Scientist: The target is a putative pre-16S rRNA nuclease from Spiribacter.

Target sequence: MSATGTYLGFDAGEKRLGVAVGETVTGHARALAVITCRQGTPDWSRLQGLIDDWSPEGLIVGIPRHADGRDSHSTRLAERFAGELARRSGGSVHRIDEHLSSHAARDAVRGRGQRPEVIDAEAARIILETWLSEHFP

Starting minibinder: MSEKNRRARRRIMALSDSELESLIDFFFKLMPGTDRAPLAFLNAGDVQEAKEGVFESMMEFEQ

Predicted starting complex, target first:
Amino acid sequence: MSATGTYLGFDAGEKRLGVAVGETVTGHARALAVITCRQGTPDWSRLQGLIDDWSPEGLIVGIPRHADGRDSHSTRLAERFAGELARRSGGSVHRIDEHLSSHAARDAVRGRGQRPEVIDAEAARIILETWLSEHFP
Amino acid sequence: MSEKNRRARRRIMALSDSELESLIDFFFKLMPGTDRAPLAFLNAGDVQEAKEGVFESMMEFEQ
Repeated sequence: MSATGTYLGFDAGEKRLGVAVGETVTGHARALAVITCRQGTPDWSRLQGLIDDWSPEGLIVGIPRHADGRDSHSTRLAERFAGELARRSGGSVHRIDEHLSSHAARDAVRGRGQRPEVIDAEAARIILETWLSEHFP
Repeated sequence: MSEKNRRARRRIMALSDSELESLIDFFFKLMPGTDRAPLAFLNAGDVQEAKEGVFESMMEFEQ
């Protein structure tokens, strides 16, 4: 059973890492930040700062997968990030397979003409809120 | 009010004082300018008003 408390969620990309924060009592999440990445490597100093500030009970990483189960470049990048996050933070890292609903929500935000940073942070919020709803219904 | 929000309210009303303080701190950190009235109520022993204030903060969080 997952611990109650504060959680961070992540949408890992080659150029940007979307970050969201939420908590288990309400099951709600909010976009928190976007961290610059270089070839999928985030600014670890800034990310560790967020982790230290929020002291999360767990860290949730979205893993994009095709419906047929094939891995993509995005899949491998997200898995690499999750592995590094676990090594560097020492925290509880959980993976969640991204669903069509997360994909549709990203399309809706893009349709409103939002900047890429807003899209990435909103994706992280959806990832985290989905995980919270599944584990704290 | 949604079923998710009704469940959240029930969970807030069931919190211990220490759990409530942690949730107040969470919302205070997330929303700059958030009123600390729920914490002041908790410290004065007005636990019901503290819980109501936290629920209102949660509703603002959804915005």

All structures and outcomes here are computed predictions, not measurements.

What does R11K/M58R do to the starting binder?

Colleague: The modelled interface deteriorates sharply. Originally, binder Arg11 rests against target Val25 and hydrogen-bonds to the Pro137 backbone, while binder Met58 lies against target Thr26 and His28. The variant has no reliable placement, so neither replacement can be singled out.

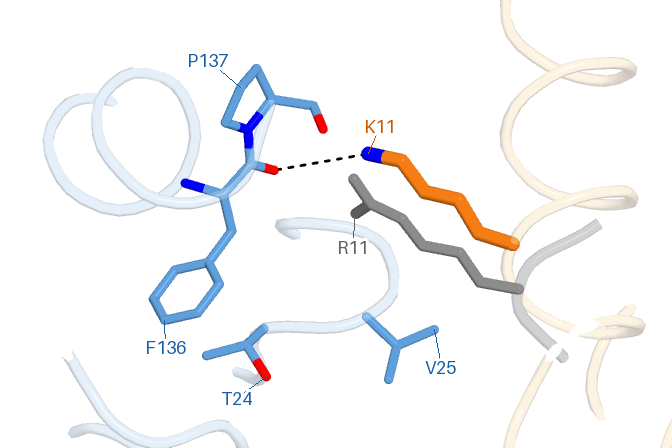
R11K is shown near target Val25 and Pro137, with the old side chain gray, the new one orange and target residues blue. Throughout, dashed lines are the polar contacts of just the one model drawn; the discussion ignores those that don't recur across predictions.

Scientist: What about E62F?

Colleague: The modelled interface is essentially unchanged, so the start remains the baseline. Binder Glu62 touches target His28, and phenylalanine also reaches Ala29 and Arg30, but that wider coverage brings no clear gain.

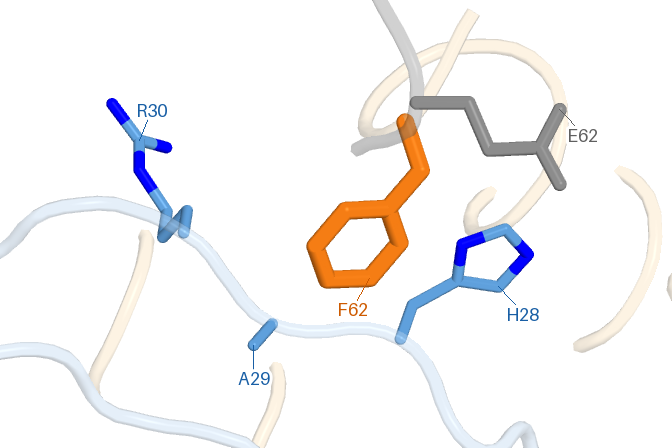
E62F is shown beside target His28, Ala29 and Arg30.

Scientist: And R7Y, in the first helix?

Colleague: It causes a large deterioration. Binder Arg7 leans on target Pro137, whereas the tyrosine variant cannot be placed with confidence. Losing a positive charge near the target's C-terminus may matter.

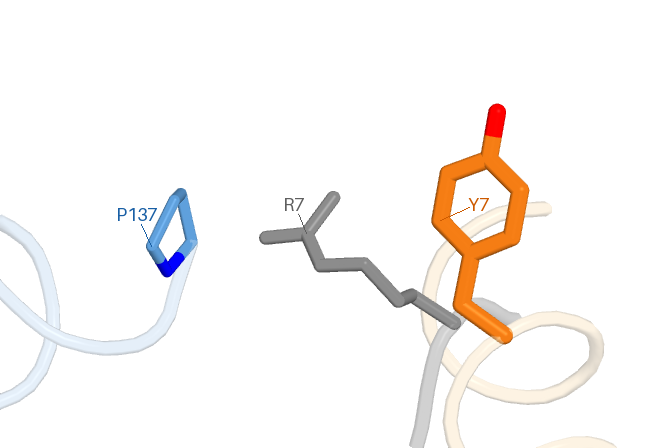
R7Y is shown near target Pro137.

Scientist: How does F27I/F61Y fare?

Colleague: The modelled interface deteriorates. Binder Phe61 covers target His28, Ala29 and Arg30, but tyrosine only grazes Arg30. Binder Ile27 also loses phenylalanine's faint contact with target Glu23 and Thr26. Either loss could contribute.

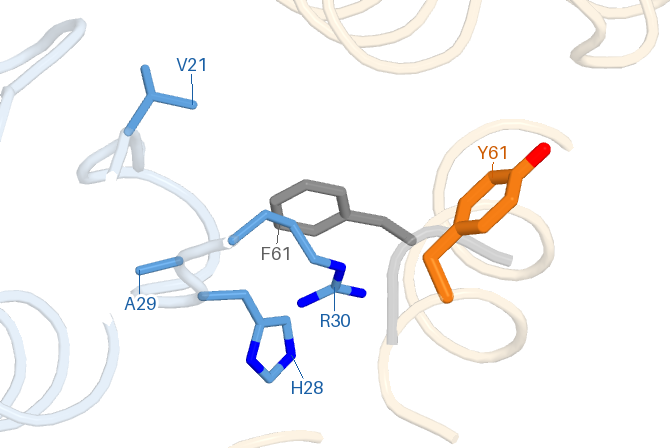
F61Y is shown with target Val21, His28, Ala29 and Arg30.

Scientist: What happens with F26H/K29Y, in the second helix?

Colleague: The modelled interface deteriorates greatly, and no dependable pose emerges. In the baseline, binder Phe26 spans target Thr6, Val21, Gly22, Glu23 and Trp54, while binder Lys29 touches target Trp54 and hydrogen-bonds to the Asp53 backbone. The two replacements' effects cannot be separated.

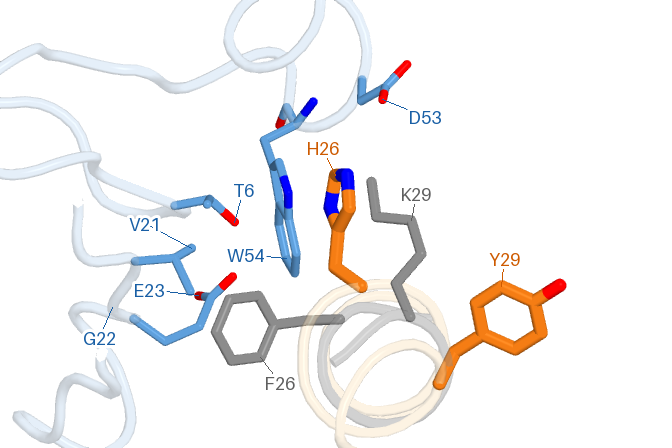
F26H/K29Y is shown with target Thr6, Val21, Glu23, Asp53 and Trp54.

Scientist: And F26G/E62F?

Colleague: The modelled interface improves, making this the baseline. Binder Gly26 has no stable contact, but the pose shifts, and binder Phe62 spreads across target Gly22, Glu23, Thr26, His28, Ala29 and Arg30. Binder Ile12, Phe27 and Met58 gain contact with target Val25, Trp54 and Glu23 respectively, while binder Leu15 and Lys29 disengage. Since E62F alone is neutral, removing the ring at position 26 plausibly lets the binder settle differently.

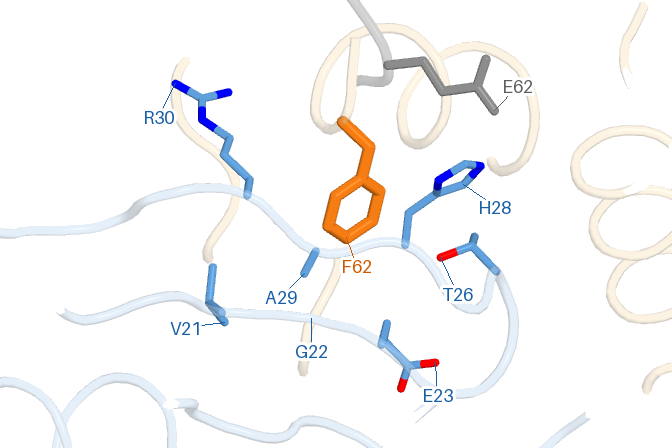
E62F is shown with target Gly22, Glu23, Thr26, His28, Ala29 and Arg30.

Scientist: From there, what does S18E do?

Colleague: It makes the modelled interface deteriorate. Neither serine nor glutamate at this second-helix position consistently touches the target, so the contacts offer no explanation.

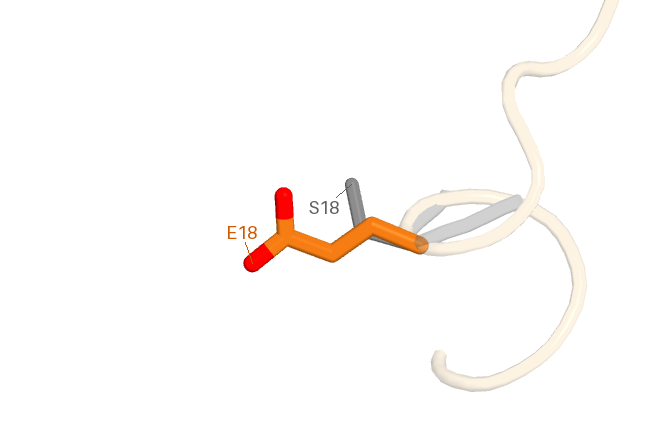
S18E is shown with no target residue close enough to draw.

Scientist: And D46R, in a binder loop?

Colleague: The modelled interface improves, and Arg46 joins the baseline. Neither residue has a lasting target contact. Reversing the charge might suit the acidic target at a distance, but that is conjecture.

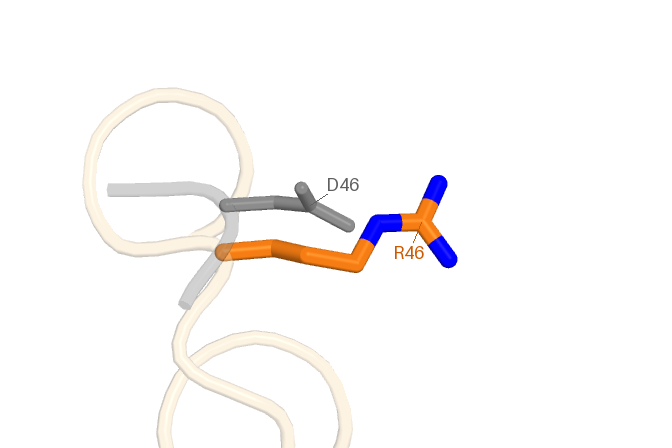
D46R is shown with no target residue in drawing range.

Scientist: What about L30K, in the second helix?

Colleague: This brings an improvement and is carried forward. Binder Leu30 simply touches target Trp54. Lysine keeps that contact and hydrogen-bonds to the backbones of target Asp53 and Trp54, while the binder's Gly26 backbone gains a hydrogen bond to target Thr6. Lysine probably suits this spot because its hydrocarbon stem can lie along the ring while its amine reaches backbone carbonyls.

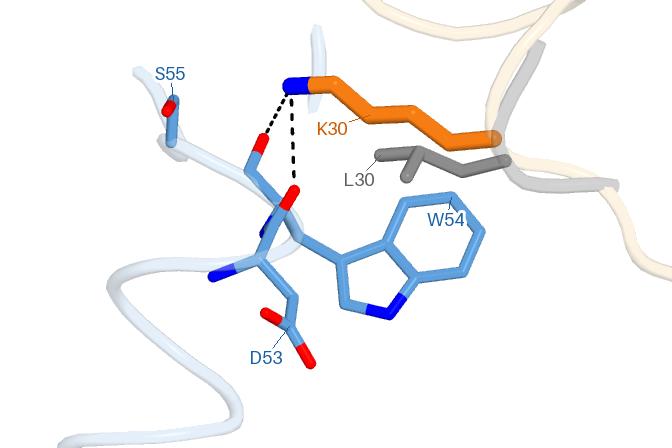
L30K is shown beside target Asp53, Trp54 and Ser55.

Scientist: How does F62W fare in the fourth helix?

Colleague: The modelled interface deteriorates markedly. Tryptophan covers much the same patch, trading target Gly22 for Glu23. However, first-helix contacts rearrange, and binder Lys4 loses its hold on target Gly27. The larger ring may nudge the binder out of position.

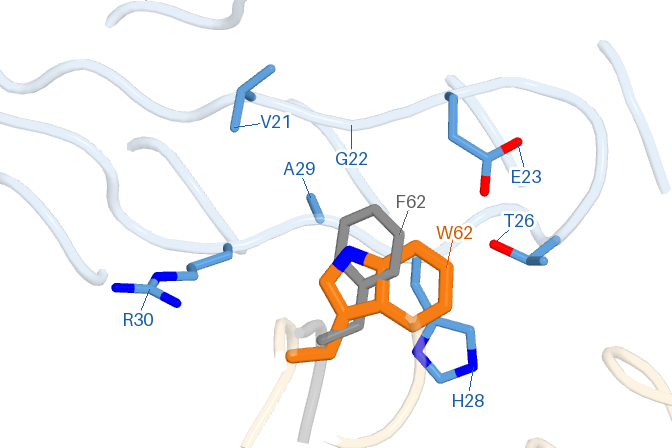
F62W is shown with target Gly22, Glu23, His28 and Arg30.

Scientist: And L23I/F61M?

Colleague: A large deterioration follows. Binder Ile23 keeps target Val25 but loses Glu23. Binder Phe61 sits against target Val21 and Arg30 and hydrogen-bonds to the latter through its backbone, whereas methionine merely brushes Arg30. Both replacements remain hydrophobic, suggesting that shape matters at one or both sites.

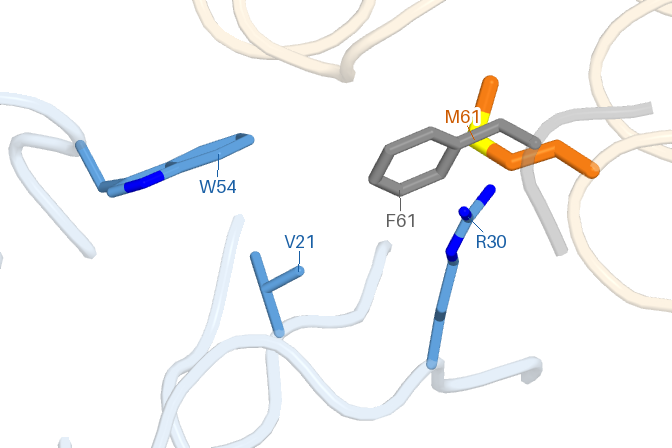
F61M is shown near target Val21, Arg30 and Trp54.

Scientist: What comes of R9Y/M31D?

Colleague: The modelled interface deteriorates severely. Binder position 9 has no regular contact either way, while Asp31, in a binder loop, loses methionine's light touch on target Trp54. Binder Gly26 and Phe27 both lose target Thr6. A carboxylate may be unwelcome here, though R9Y could contribute.

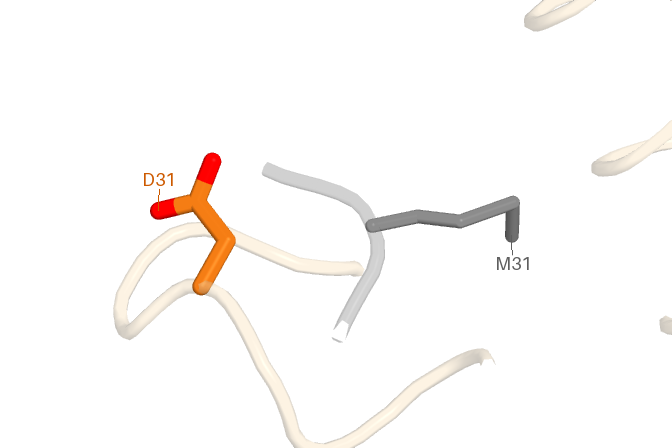
M31D is shown with the old binder overlaid on the new pose and no target residue near enough to draw.

Scientist: And K4R/F62E?

Colleague: The deterioration is large. Binder Arg4 retains lysine's hydrogen bond to the target Gly27 backbone and its salt bridge to Glu129. Binder Glu62, however, keeps only target His28 from phenylalanine's broad patch. That loss seems the likelier cause, though it is not isolated.

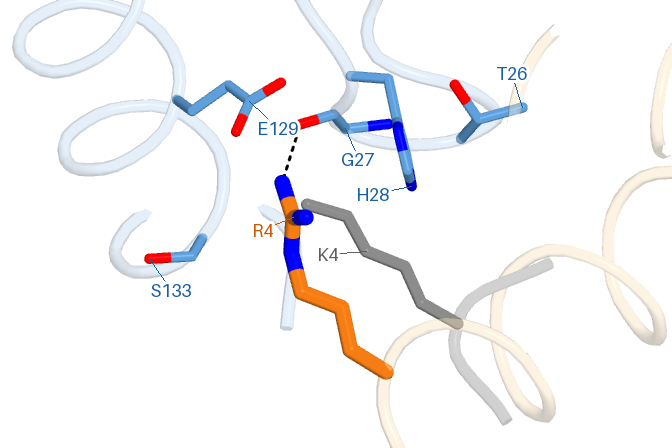
K4R is shown with target Gly27, His28 and Glu129.

Scientist: What about F62Y?

Colleague: The modelled interface deteriorates steeply. Tyrosine gains target Val21 and Glu23 but loses Thr26, and binder Leu23 parts from target Glu23 and Val25. Even an added hydroxyl appears hard to accommodate without disturbing other contacts.

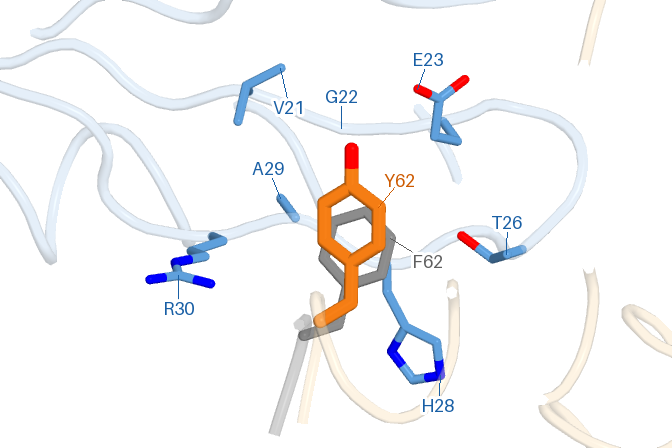
F62Y is shown with target Val21, Glu23, Thr26, His28 and Arg30.

Scientist: And N5Y/F62E?

Colleague: Here too the modelled interface deteriorates greatly. Binder Tyr5 loses asparagine's hydrogen bond to target His28. Binder Glu62 hydrogen-bonds to that histidine, but gives up most of the ring's coverage and approaches target Glu129, where like charges probably repel.

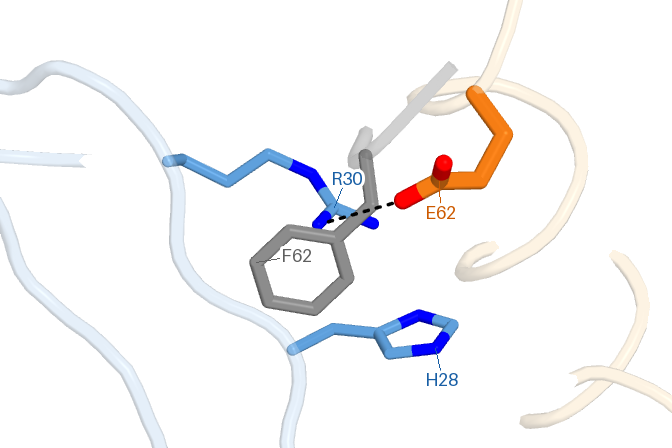
F62E is shown near target His28 and Arg30, with the old binder overlaid on the new pose.

Scientist: How does K30L/M31D compare?

Colleague: It produces a major deterioration. Binder Leu30 still touches target Trp54, but its side chain cannot form lysine's hydrogen bonds. Binder Asp31 makes no stable contact, and binder Phe27 loses target Thr6 and Gly22, as in the other M31D variant.

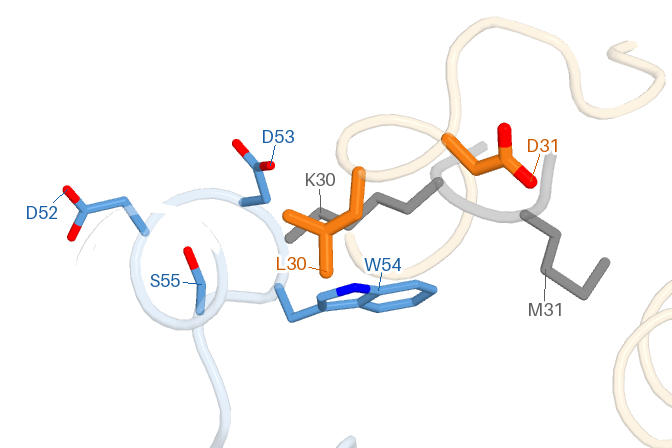
K30L/M31D is shown beside target Asp52, Asp53, Trp54 and Ser55.

Scientist: What does M31F do?

Colleague: The modelled interface deteriorates substantially. Phenylalanine engages target Trp54 more fully than methionine, but binder Gly26 and Phe27 lose target Thr6, and binder Leu23 loses target Glu23. The local gain seems to come at its neighbours' expense.

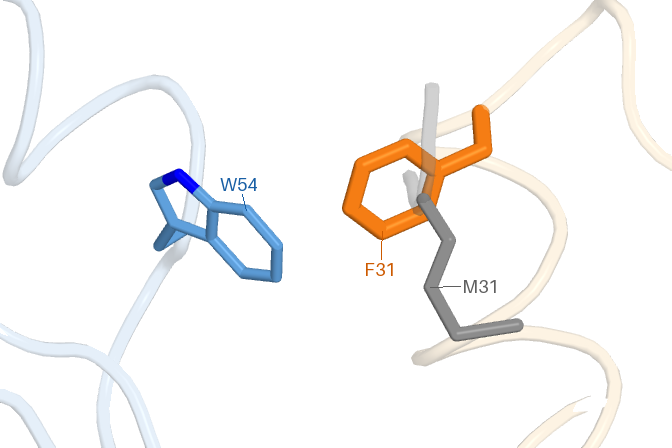
M31F is shown beside target Trp54.

Scientist: And K4I/G26R?

Colleague: The modelled interface deteriorates heavily. Binder Ile4 only skims target Thr26 and His28, forfeiting lysine's hydrogen bond and salt bridge. Binder Arg26 hydrogen-bonds to target Thr6 and forms a salt bridge with Glu23, yet binder Phe27 and Lys30 lose contacts. Its bulk may undo the fit that glycine allows.

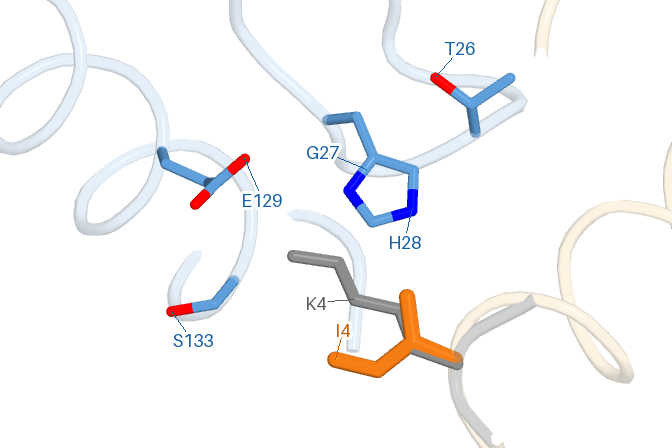
K4I is shown with target Thr26, Gly27, His28 and Glu129.

Scientist: What about K4R/K30L?

Colleague: The modelled interface deteriorates. Binder Arg4 preserves the links to target Gly27 and Glu129, while binder Leu30 loses the hydrogen bonds to the target Asp53 and Trp54 backbones. This fits the earlier benefit of L30K alone.

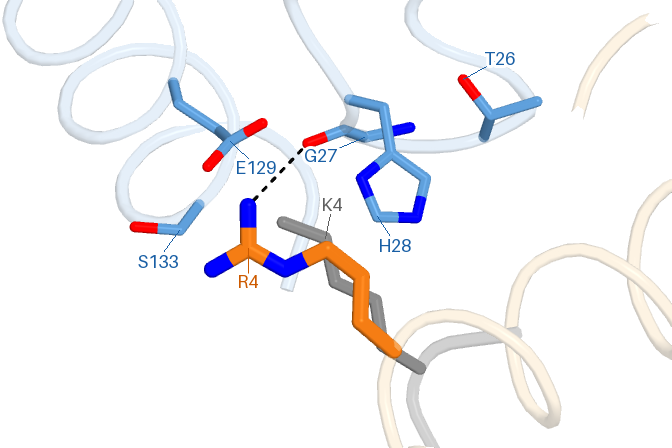
K4R is shown near target Gly27, His28 and Glu129.

Scientist: Which design is best overall?

Colleague: The one carrying F26G/L30K/D46R/E62F. Its interface is confidently predicted and greatly improved over the start.

Final sequence: MSEKNRRARRRIMALSDSELESLIDGFFKKMPGTDRAPLAFLNAGRVQEAKEGVFESMMEFFQ

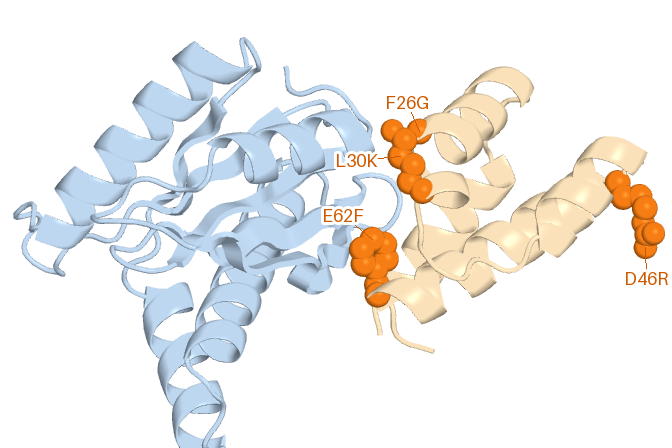
The final complex shows the target in pale blue and the binder in pale orange, with changed side chains as orange spheres.

Scientist: So what does this target want from a binder?

Colleague: The predictions favor hydrophobic coverage of the target's strands and loop from Val21 to Arg30. Binder Phe61 and Phe62 supply the rings, supported by Ala8, Ile12, Leu23, Met58 and Met59. Glycine at binder position 26, alongside Phe62, appears to let binder Phe27 reach target Thr6 and Trp54.

Around that patch, they favor polar anchors: binder Lys4 to target Gly27 and Glu129, binder Asn5 to target His28, binder Arg11 to the target Pro137 backbone, and binder Lys30 to the target Asp53 and Trp54 backbones. They also prefer Arg46 and Ser18 in the binder, for reasons the contacts do not reveal.

They disfavor tryptophan or tyrosine at binder position 62, tyrosine at 7 and phenylalanine at 31. Aspartate at 31, arginine at 26 and a return to glutamate at 62 also look unfavorable, although that evidence comes from paired replacements.